Designing a minibinder against an HTH domain-containing protein from Eubacteriales

The starting binder covered a mostly helical surface of this Eubacteriales HTH domain-containing protein, where aliphatic side chains and tyrosines lay beside a cluster of charged residues. The binder had 64 residues, arranged as two helices joined by a loop. None of these binders was made or tested, so all structures and binding effects are predictions.

Target sequence: MEEYKNGKIERVLGIYTKLLNGYIVNKAAEANEYGVNERSIQRDVDDIRNYLELEAVNSGCINNVIYDRLNKGYRLEKVQKRSLTDEEIVEICKILLKSQEIDSQEMSKMVEKLISSCVPKNNKKIILELINQK

Starting binder: SEILEELAKLFKELHRIYKEYKKVNPDGDDDDSEEAKELIIEFLKVLTKIHQLQKKFEKKLASN

Backbone model:
Amino acid sequence: MEEYKNGKIERVLGIYTKLLNGYIVNKAAEANEYGVNERSIQRDVDDIRNYLELEAVNSGCINNVIYDRLNKGYRLEKVQKRSLTDEEIVEICKILLKSQEIDSQEMSKMVEKLISSCVPKNNKKIILELINQK
Amino acid sequence: SEILEELAKLFKELHRIYKEYKKVNPDGDDDDSEEAKELIIEFLKVLTKIHQLQKKFEKKLASN
């Protein structure tokens, strides 16, 4: 991937990935991270909201971007909080992809923790590397 | 595994949409063209599918 500026699609990728993984998205913090004004971040969040509304009509599966007053940011209404660090998730994925000798109960416990903590936020490169190294 | 093959396919599709968006909006501005809007919707749809498939993979391992 070439060097790029923090354009619309890069922001949408980062923001939606954070939301899907159960992170709080603070508008001011995202504006600072991406080097844009808060209006741009608000439009990004609105685009995600619009998509979710379309999905609710088409599939009947309702999810919303809501504002969390305690944590002062946006989150998805229907996401479990993560309980693992990004590094722990990467290690579990490595074990799952390479192991044929791990006890199935131990693997099931690791997978259950992964399920309850959501997928890594901005670690798409790491996921792609794990898939390619297989 | 079929799930990992599907994930790889979805990541390829995500990358294709990303490249197409950069052709339509190379400056990365808040472009309002219908083509750019459609690509954002498709991008979000593929991201959602990737997330859902990852959850399905995790659930399948937990149930076995």

Each mutant was built on the baseline, meaning the best design so far, and compared with it. Mutations were carried forward only where a new baseline is named. Target residues are always labelled as such, and all others belong to the binder.

1. A8P, F11Y, L14Q and L47A left predicted affinity about the same. Shortening Leu47 in helix 2 kept its contact with target Tyr16 but gave up target Leu13, which Gln14 now grazed. Positions 8 and 11 had no stable partner before or after. The binder also shifted on the target, making this weak evidence that Leu47 was dispensable.

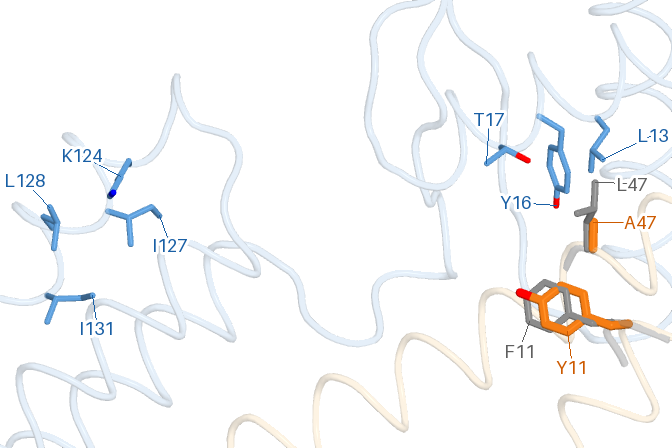
L47A and F11Y with target residues including Leu13, Tyr16 and Thr17; old side chains are gray, new ones orange and the target's blue. These views use one predicted model apiece and draw its polar contacts as dashes; some don't hold up in repeat predictions, and the text doesn't count them.

2. F11M, Y18F, I41L and F43V were predicted to impair binding. Without a hydroxyl, Phe18 lost the hydrogen bond to target Glu10, and Lys22 lost its salt bridge to the same residue. Val43 no longer reached target Leu13. These losses may have outweighed the packing of Met11 against target Leu96, Met107 and Leu114, and of Leu41 against target Tyr51.

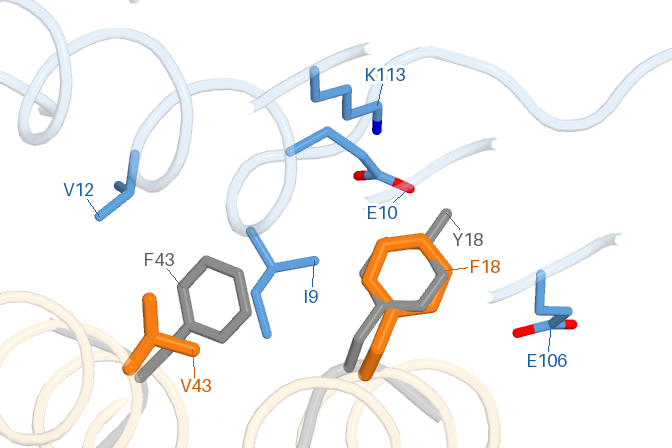
Y18F and F43V near target Ile9, Glu10 and Val12, with the old binder overlaid on the new pose.

3. With F43Y and T48S, predicted affinity fell. Tyr43 still lay against target Ile9 and Leu13, and Ser48 kept the hydrogen bonds to target Tyr16 and Tyr51, so the contacts offered no clear explanation.

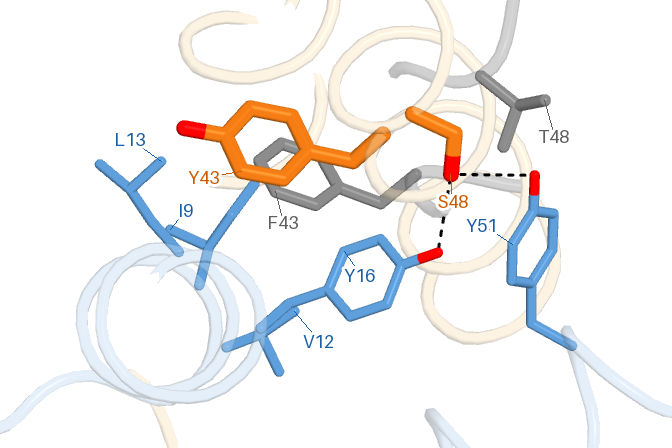
F43Y and T48S among target Ile9, Val12, Leu13, Tyr16 and Tyr51.

4. I17L and E58M were predicted to improve binding, and this mutant became the baseline. Glu58, late in helix 2, had lacked a stable partner, whereas Met58 settled against target Leu84, Glu88 and Ile92. Nearby, Gln54 picked up target Ile92 and Phe57 target Ile95, although Ile40 lost target Ile9. A flexible nonpolar side chain plausibly suited this largely hydrophobic patch better than a carboxylate. Leu17 made no lasting contact, but its contribution was not separated out.

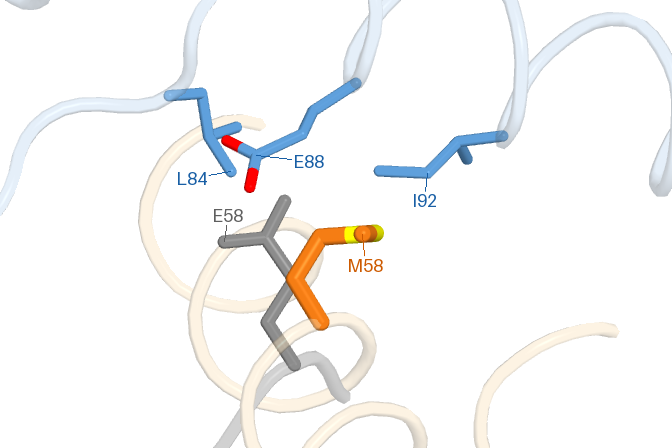
E58M beside target Leu84, Glu88 and Ile92, with the old binder superimposed on the new pose.

5. Combining I40Y and K55M made predicted affinity fall sharply. In helix 2, Tyr40 kept target Val12 and added target Lys8 and a hydrogen bond to target Asp47. Met55, however, traded the lysine's packing with target Leu84 and hydrogen bond to the backbone of target Arg82 for contact with target Asn63. The whole binder moved, and either the bulkier ring or the lost lysine could have been responsible.

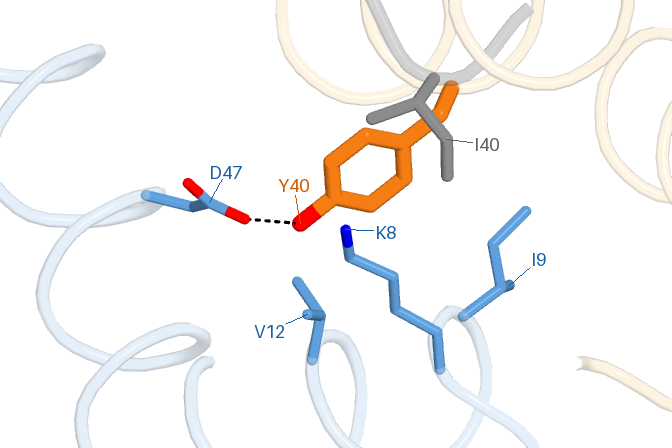
I40Y with target Lys8, Ile9, Val12 and Asp47, the old binder being laid over the new pose.

6. The mutant carrying E5K, I40M, L53A and N64Q was predicted to bind better and became the new baseline. Where Ile40 had touched only target Val12, the longer, unbranched Met40 also reached target Lys8 and Ile9. Lys5 came to rest against target Glu101, probably a better charge match than glutamate, though no salt bridge appeared. Positions 53 and 64 stayed off the interface, while Ile50 gained target Leu114. No single mutation could be credited.

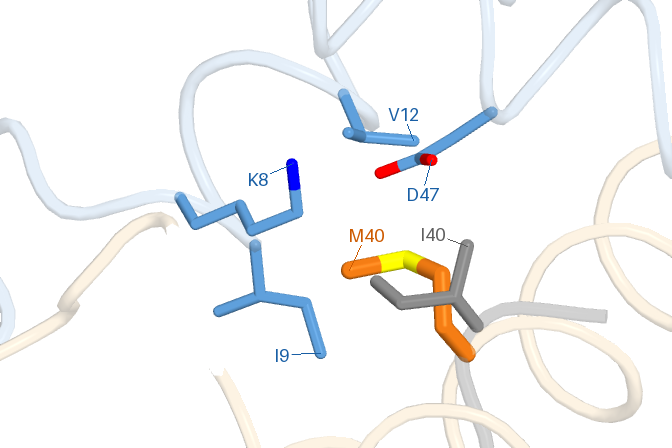
I40M next to target Lys8, Ile9, Val12 and Asp47.

7. L14V together with P26E was predicted to impair binding severely. Val14 in helix 1 retained target Met110, and loop position 26 had no stable partner in either form. Elsewhere, Asp30 lost its hydrogen bond to target Ser40, and Ile50 left target Leu114. Removing the proline may have loosened the loop, but the contacts only partly explained so large a drop.

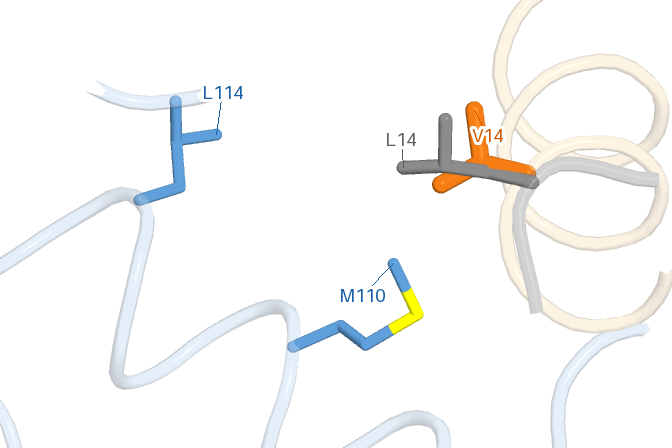
L14V alongside target Met110 and Leu114.

8. K5E, M40I, M58E and Q64N each restored a starting residue, and predicted affinity fell. Glu5 let go of target Glu101, and Ile40 only brushed the surface that methionine had covered. Glu58 formed a salt bridge with target Arg82 but abandoned target Leu84, Glu88 and Ile92. The new charge pairing apparently did not make up for the lost packing.

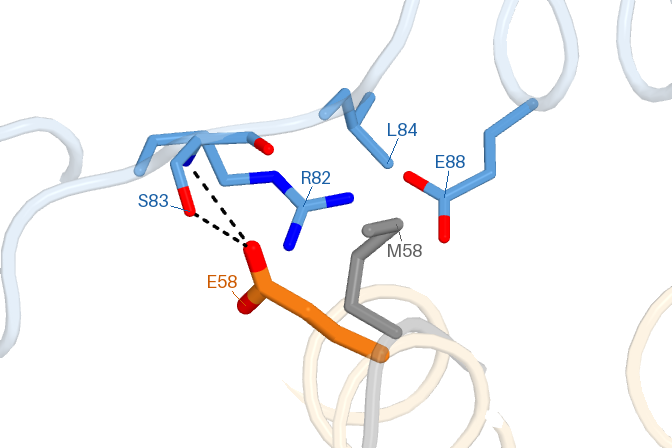
M58E near target Arg82, Ser83, Leu84 and Glu88, with the old binder placed on the new pose.

9. F11L, Y18F, D27G and K45Y gave a mutant predicted to bind worse. In this baseline, Phe11 of helix 1 sat against target Leu96, Val111 and Leu114, and the smaller leucine kept only the first of these. Phe18 again lacked the hydrogen bond to target Glu10. Either loss could have mattered. Gly27 stayed off the interface, and Tyr45 met target Tyr51 as lysine had.

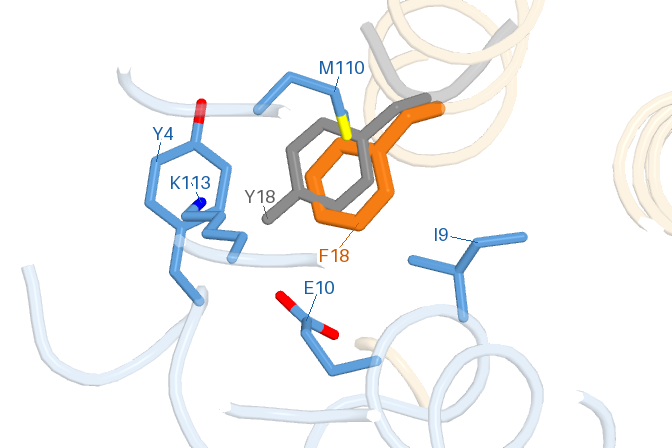
Y18F with target Tyr4, Ile9, Glu10, Met110 and Lys113.

10. After A8E, K12Y, L17Q and H51Y, predicted affinity fell. Glu8 gained a hydrogen bond to target Ser99 but put its negative charge near target Glu101, where alanine had simply packed. Tyr12 added a hydrogen bond to that target residue's backbone, and Tyr51 preserved the histidine's contacts with target Leu20. Charge repulsion was one plausible cost, and polar Gln17 might also have weakened the binder's own fold.

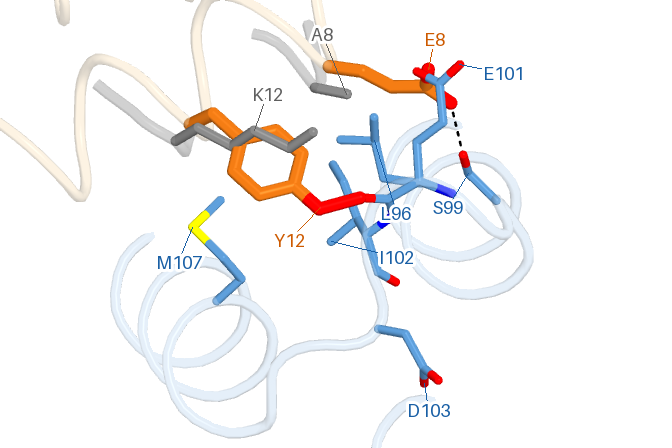
A8E and K12Y amid target Ser99, Glu101, Ile102 and Met107.

11. The pair F11V and Y18F was predicted to impair binding. Val11 touched target Ile102 and Met110 in place of the hydrophobic cluster reached by phenylalanine. Phe18 kept its packing but could not hydrogen-bond to target Glu10. As in mutants 2 and 9, both positions changed together, so their effects could not be told apart.

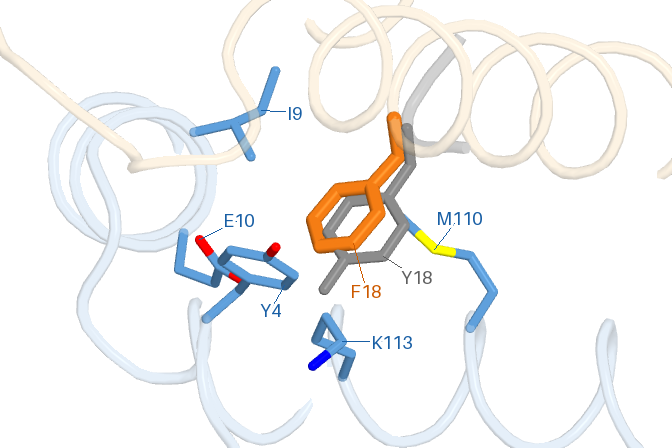
Y18F in the vicinity of target Ile9, Glu10, Met110 and Lys113.

12. With F11R, S33N, L47A and Q54E, the design was predicted to bind worse. Arg11 lost the hydrophobic cluster, Ala47 kept target Tyr16 but not target Leu13 or Thr17, and Glu54 came away from target Leu84 and Ile92. Position 33 remained out of contact. The binder shifted, as might be expected when charged or short side chains replace those covering a nonpolar surface.

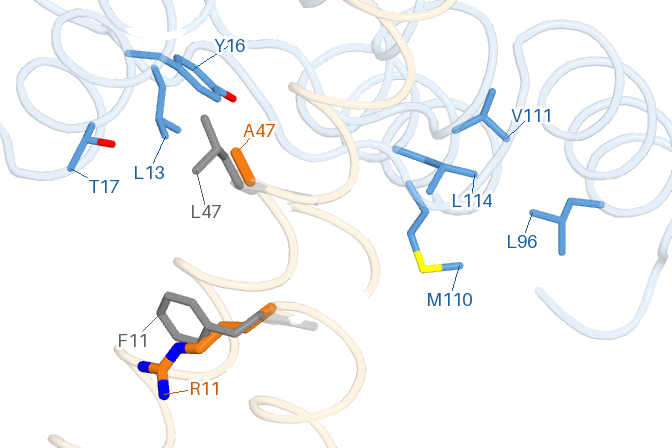
L47A and F11R with target Leu13, Tyr16, Thr17, Leu96, Val111 and Leu114.

13. K22M and L44M made little difference to predicted affinity, so the baseline stood. Met44 occupied the same site as leucine, among target Val12, Tyr16, Ile48 and Tyr51, consistent with their similar size and nonpolar character. Met22 gave up the salt bridge to target Glu10, suggesting that this charge pair was not essential.

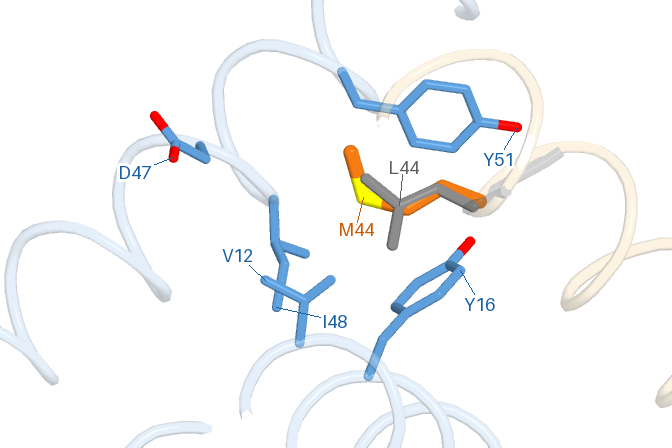
L44M surrounded by target Val12, Tyr16, Asp47, Ile48 and Tyr51.

14. F11Y, D30N, F43I and K45M caused predicted affinity to fall. Tyr11, Ile43 and Met45 all kept their predecessors' partners. The clearest change was in the loop, where Asp30 had formed a salt bridge with target Arg11, hydrogen-bonded to target Ser40 and leaned on target Arg43. Neutral Asn30 held none of these, which suggested a role for negative charge beside the arginines.

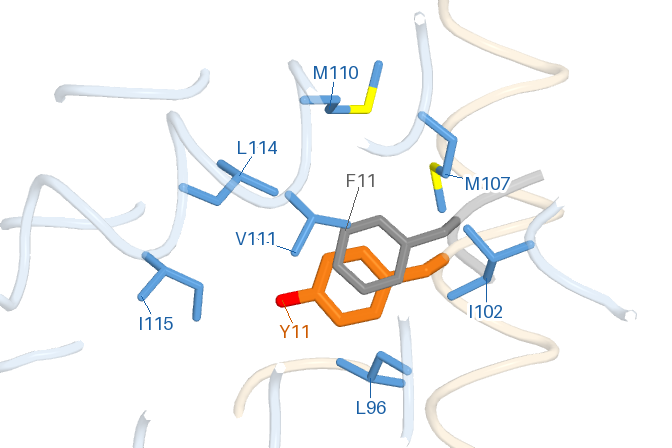
F11Y among target Leu96, Met107, Val111 and Leu114.

15. The combination of L7Q, K22L, F43W and L61I was predicted to bind much worse. Polar Gln7 only skimmed target Leu96, Leu22 lost the salt bridge to target Glu10, and Ile61 had no stable partner. Trp43 added target Val12, but Met40 lost target Lys8 and Leu4 lost target Leu96. Since mutant 13 had tolerated losing that salt bridge, weaker helix 1 packing or crowding by tryptophan seemed likelier causes.

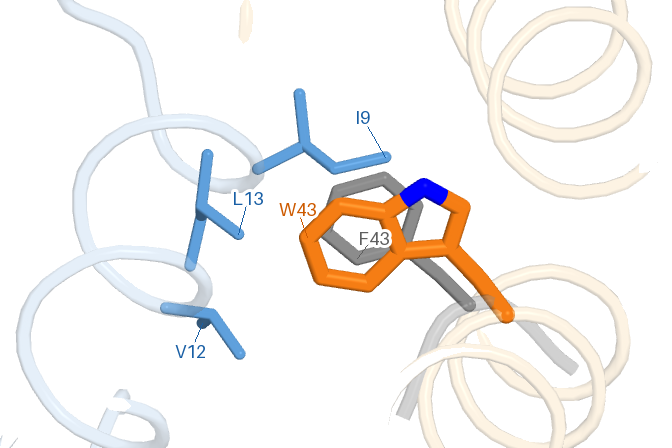
F43W beside target Ile9, Val12 and Leu13.

16. On introducing P26F, D30N, F43K and K55L, predicted affinity fell steeply. The binder could not be placed reliably, so its new contacts were unknown. In the baseline, Asp30 had paired with target Arg11, Phe43 had covered target Ile9 and Leu13, and Lys55 had met target Ser83 and Leu84. Altering the loop while placing a charge at a nonpolar site may have been too disruptive.

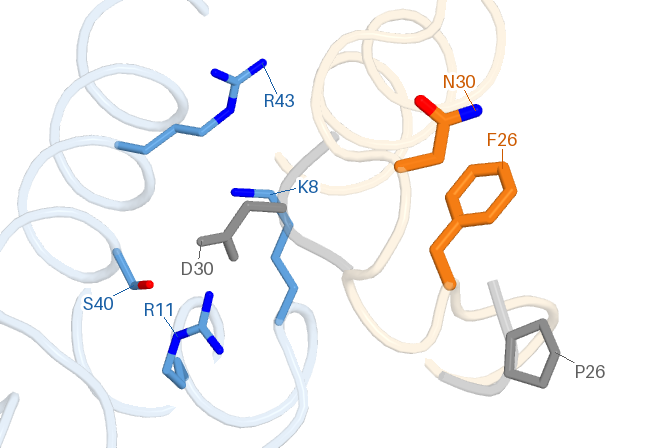
D30N and P26F near target Lys8, Arg11, Ser40 and Arg43, with the mutant overlaid on the baseline's pose.

17. D32N and F43N left predicted affinity roughly unchanged and were not kept. Asn32 remained at the fringe of the interface. Asn43 held target Ile9 but lost target Leu13, while Gly28 and Lys12 gained hydrogen bonds to the backbone of target Lys8 and Glu101, respectively. These may have compensated, and an aromatic ring at position 43 appeared not to be required.

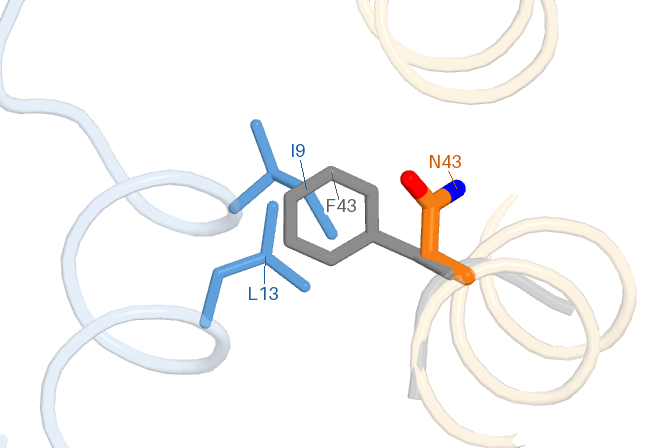
F43N next to target Ile9 and Leu13.

18. K5A, L17S, K19R and K22Q, all in helix 1, were predicted to impair binding. Ala5 scarcely reached target Glu101, and Gln22 lost the salt bridge to target Glu10. Arg19, though still positive, did not keep the lysine's bridge to target Glu106. Losing these acidic partners together may have added up, and Ser17, which made no stable contact, could have destabilized the helix.

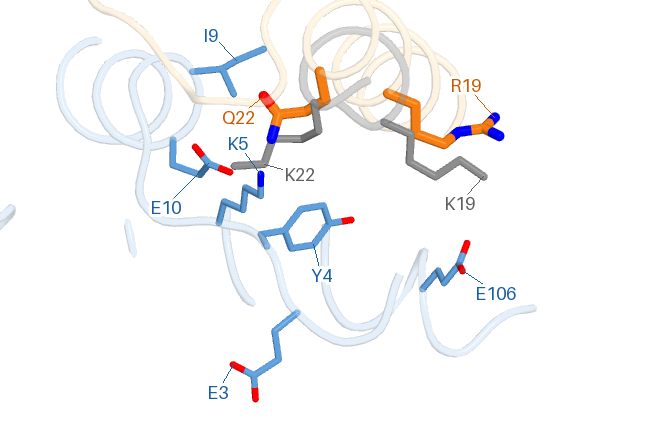
K22Q and K19R with target residues including Ile9, Glu10 and Glu106.

19. Y18N, K22Y, F43W and L44N produced a mutant predicted to bind far worse. No dependable binding arrangement emerged, leaving only the old contacts as a guide. Tyr18 and Lys22 had both engaged target Glu10, while Phe43 and Leu44 had covered the nonpolar surface around target Ile9, Val12 and Leu13. Small polar asparagines probably filled positions 18 and 44 poorly, and tryptophan may have added strain.

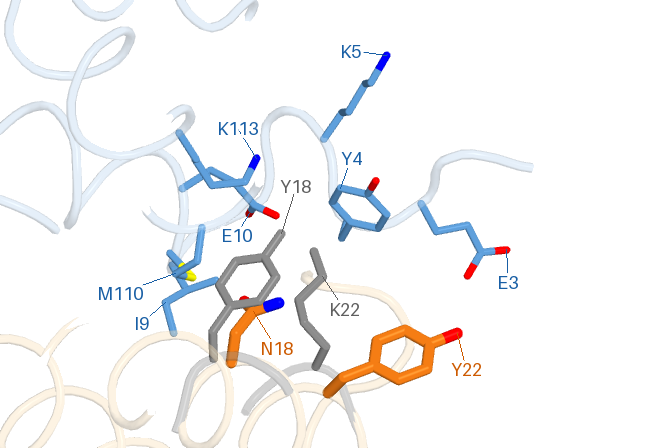
K22Y and Y18N near target Ile9, Glu10 and Met110, with the mutant superimposed on the baseline's pose.

The best design overall was mutant 6, which carried E5K, I17L, I40M, L53A, E58M and N64Q. It was predicted to bind far better than the starting binder, and its interface was modelled with confidence.

Final binder: SEILKELAKLFKELHRLYKEYKKVNPDGDDDDSEEAKELMIEFLKVLTKIHQAQKKFMKKLASQ

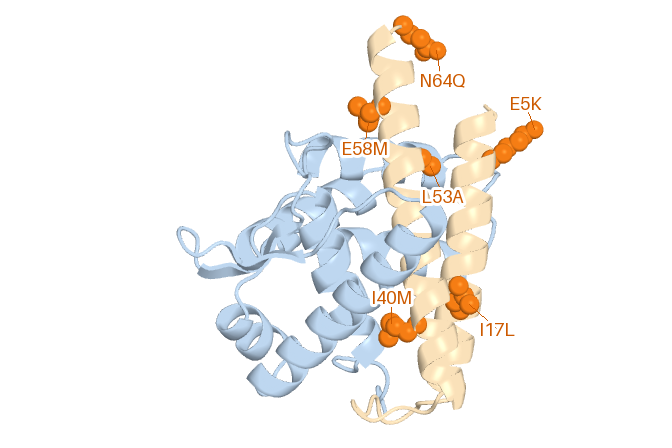
The whole final complex, with the target pale blue, the binder pale orange and side chains that differ from the start as orange spheres.

For this target, the predictions favored a binder that covered two hydrophobic regions. On the first, formed by target Ile9, Val12, Leu13, Tyr16 and Tyr51, they favored methionine at position 40, leucine or methionine at 44 and probably leucine at 47, with Thr48 hydrogen-bonding to the target tyrosines. On the second, which included target Leu84, Ile92, Ile95, Leu96 and Leu114, they favored sizeable nonpolar side chains such as Leu7, Phe11, Phe57 and Met58.

Around these regions, the favored design had Tyr18 offering its hydroxyl to target Glu10, Asp30 facing target Arg11, and lysines at 5 and 19 near target Glu101 and Glu106. Lys22 and Phe43 were each replaceable in one mutant. The predictions argued against acidic residues at 8, 54 or 58, small or charged ones at 11, tryptophan at 43, polar ones at 17, and replacing Pro26 or Lys55. Because every mutant combined mutations, each of these preferences remained an inference.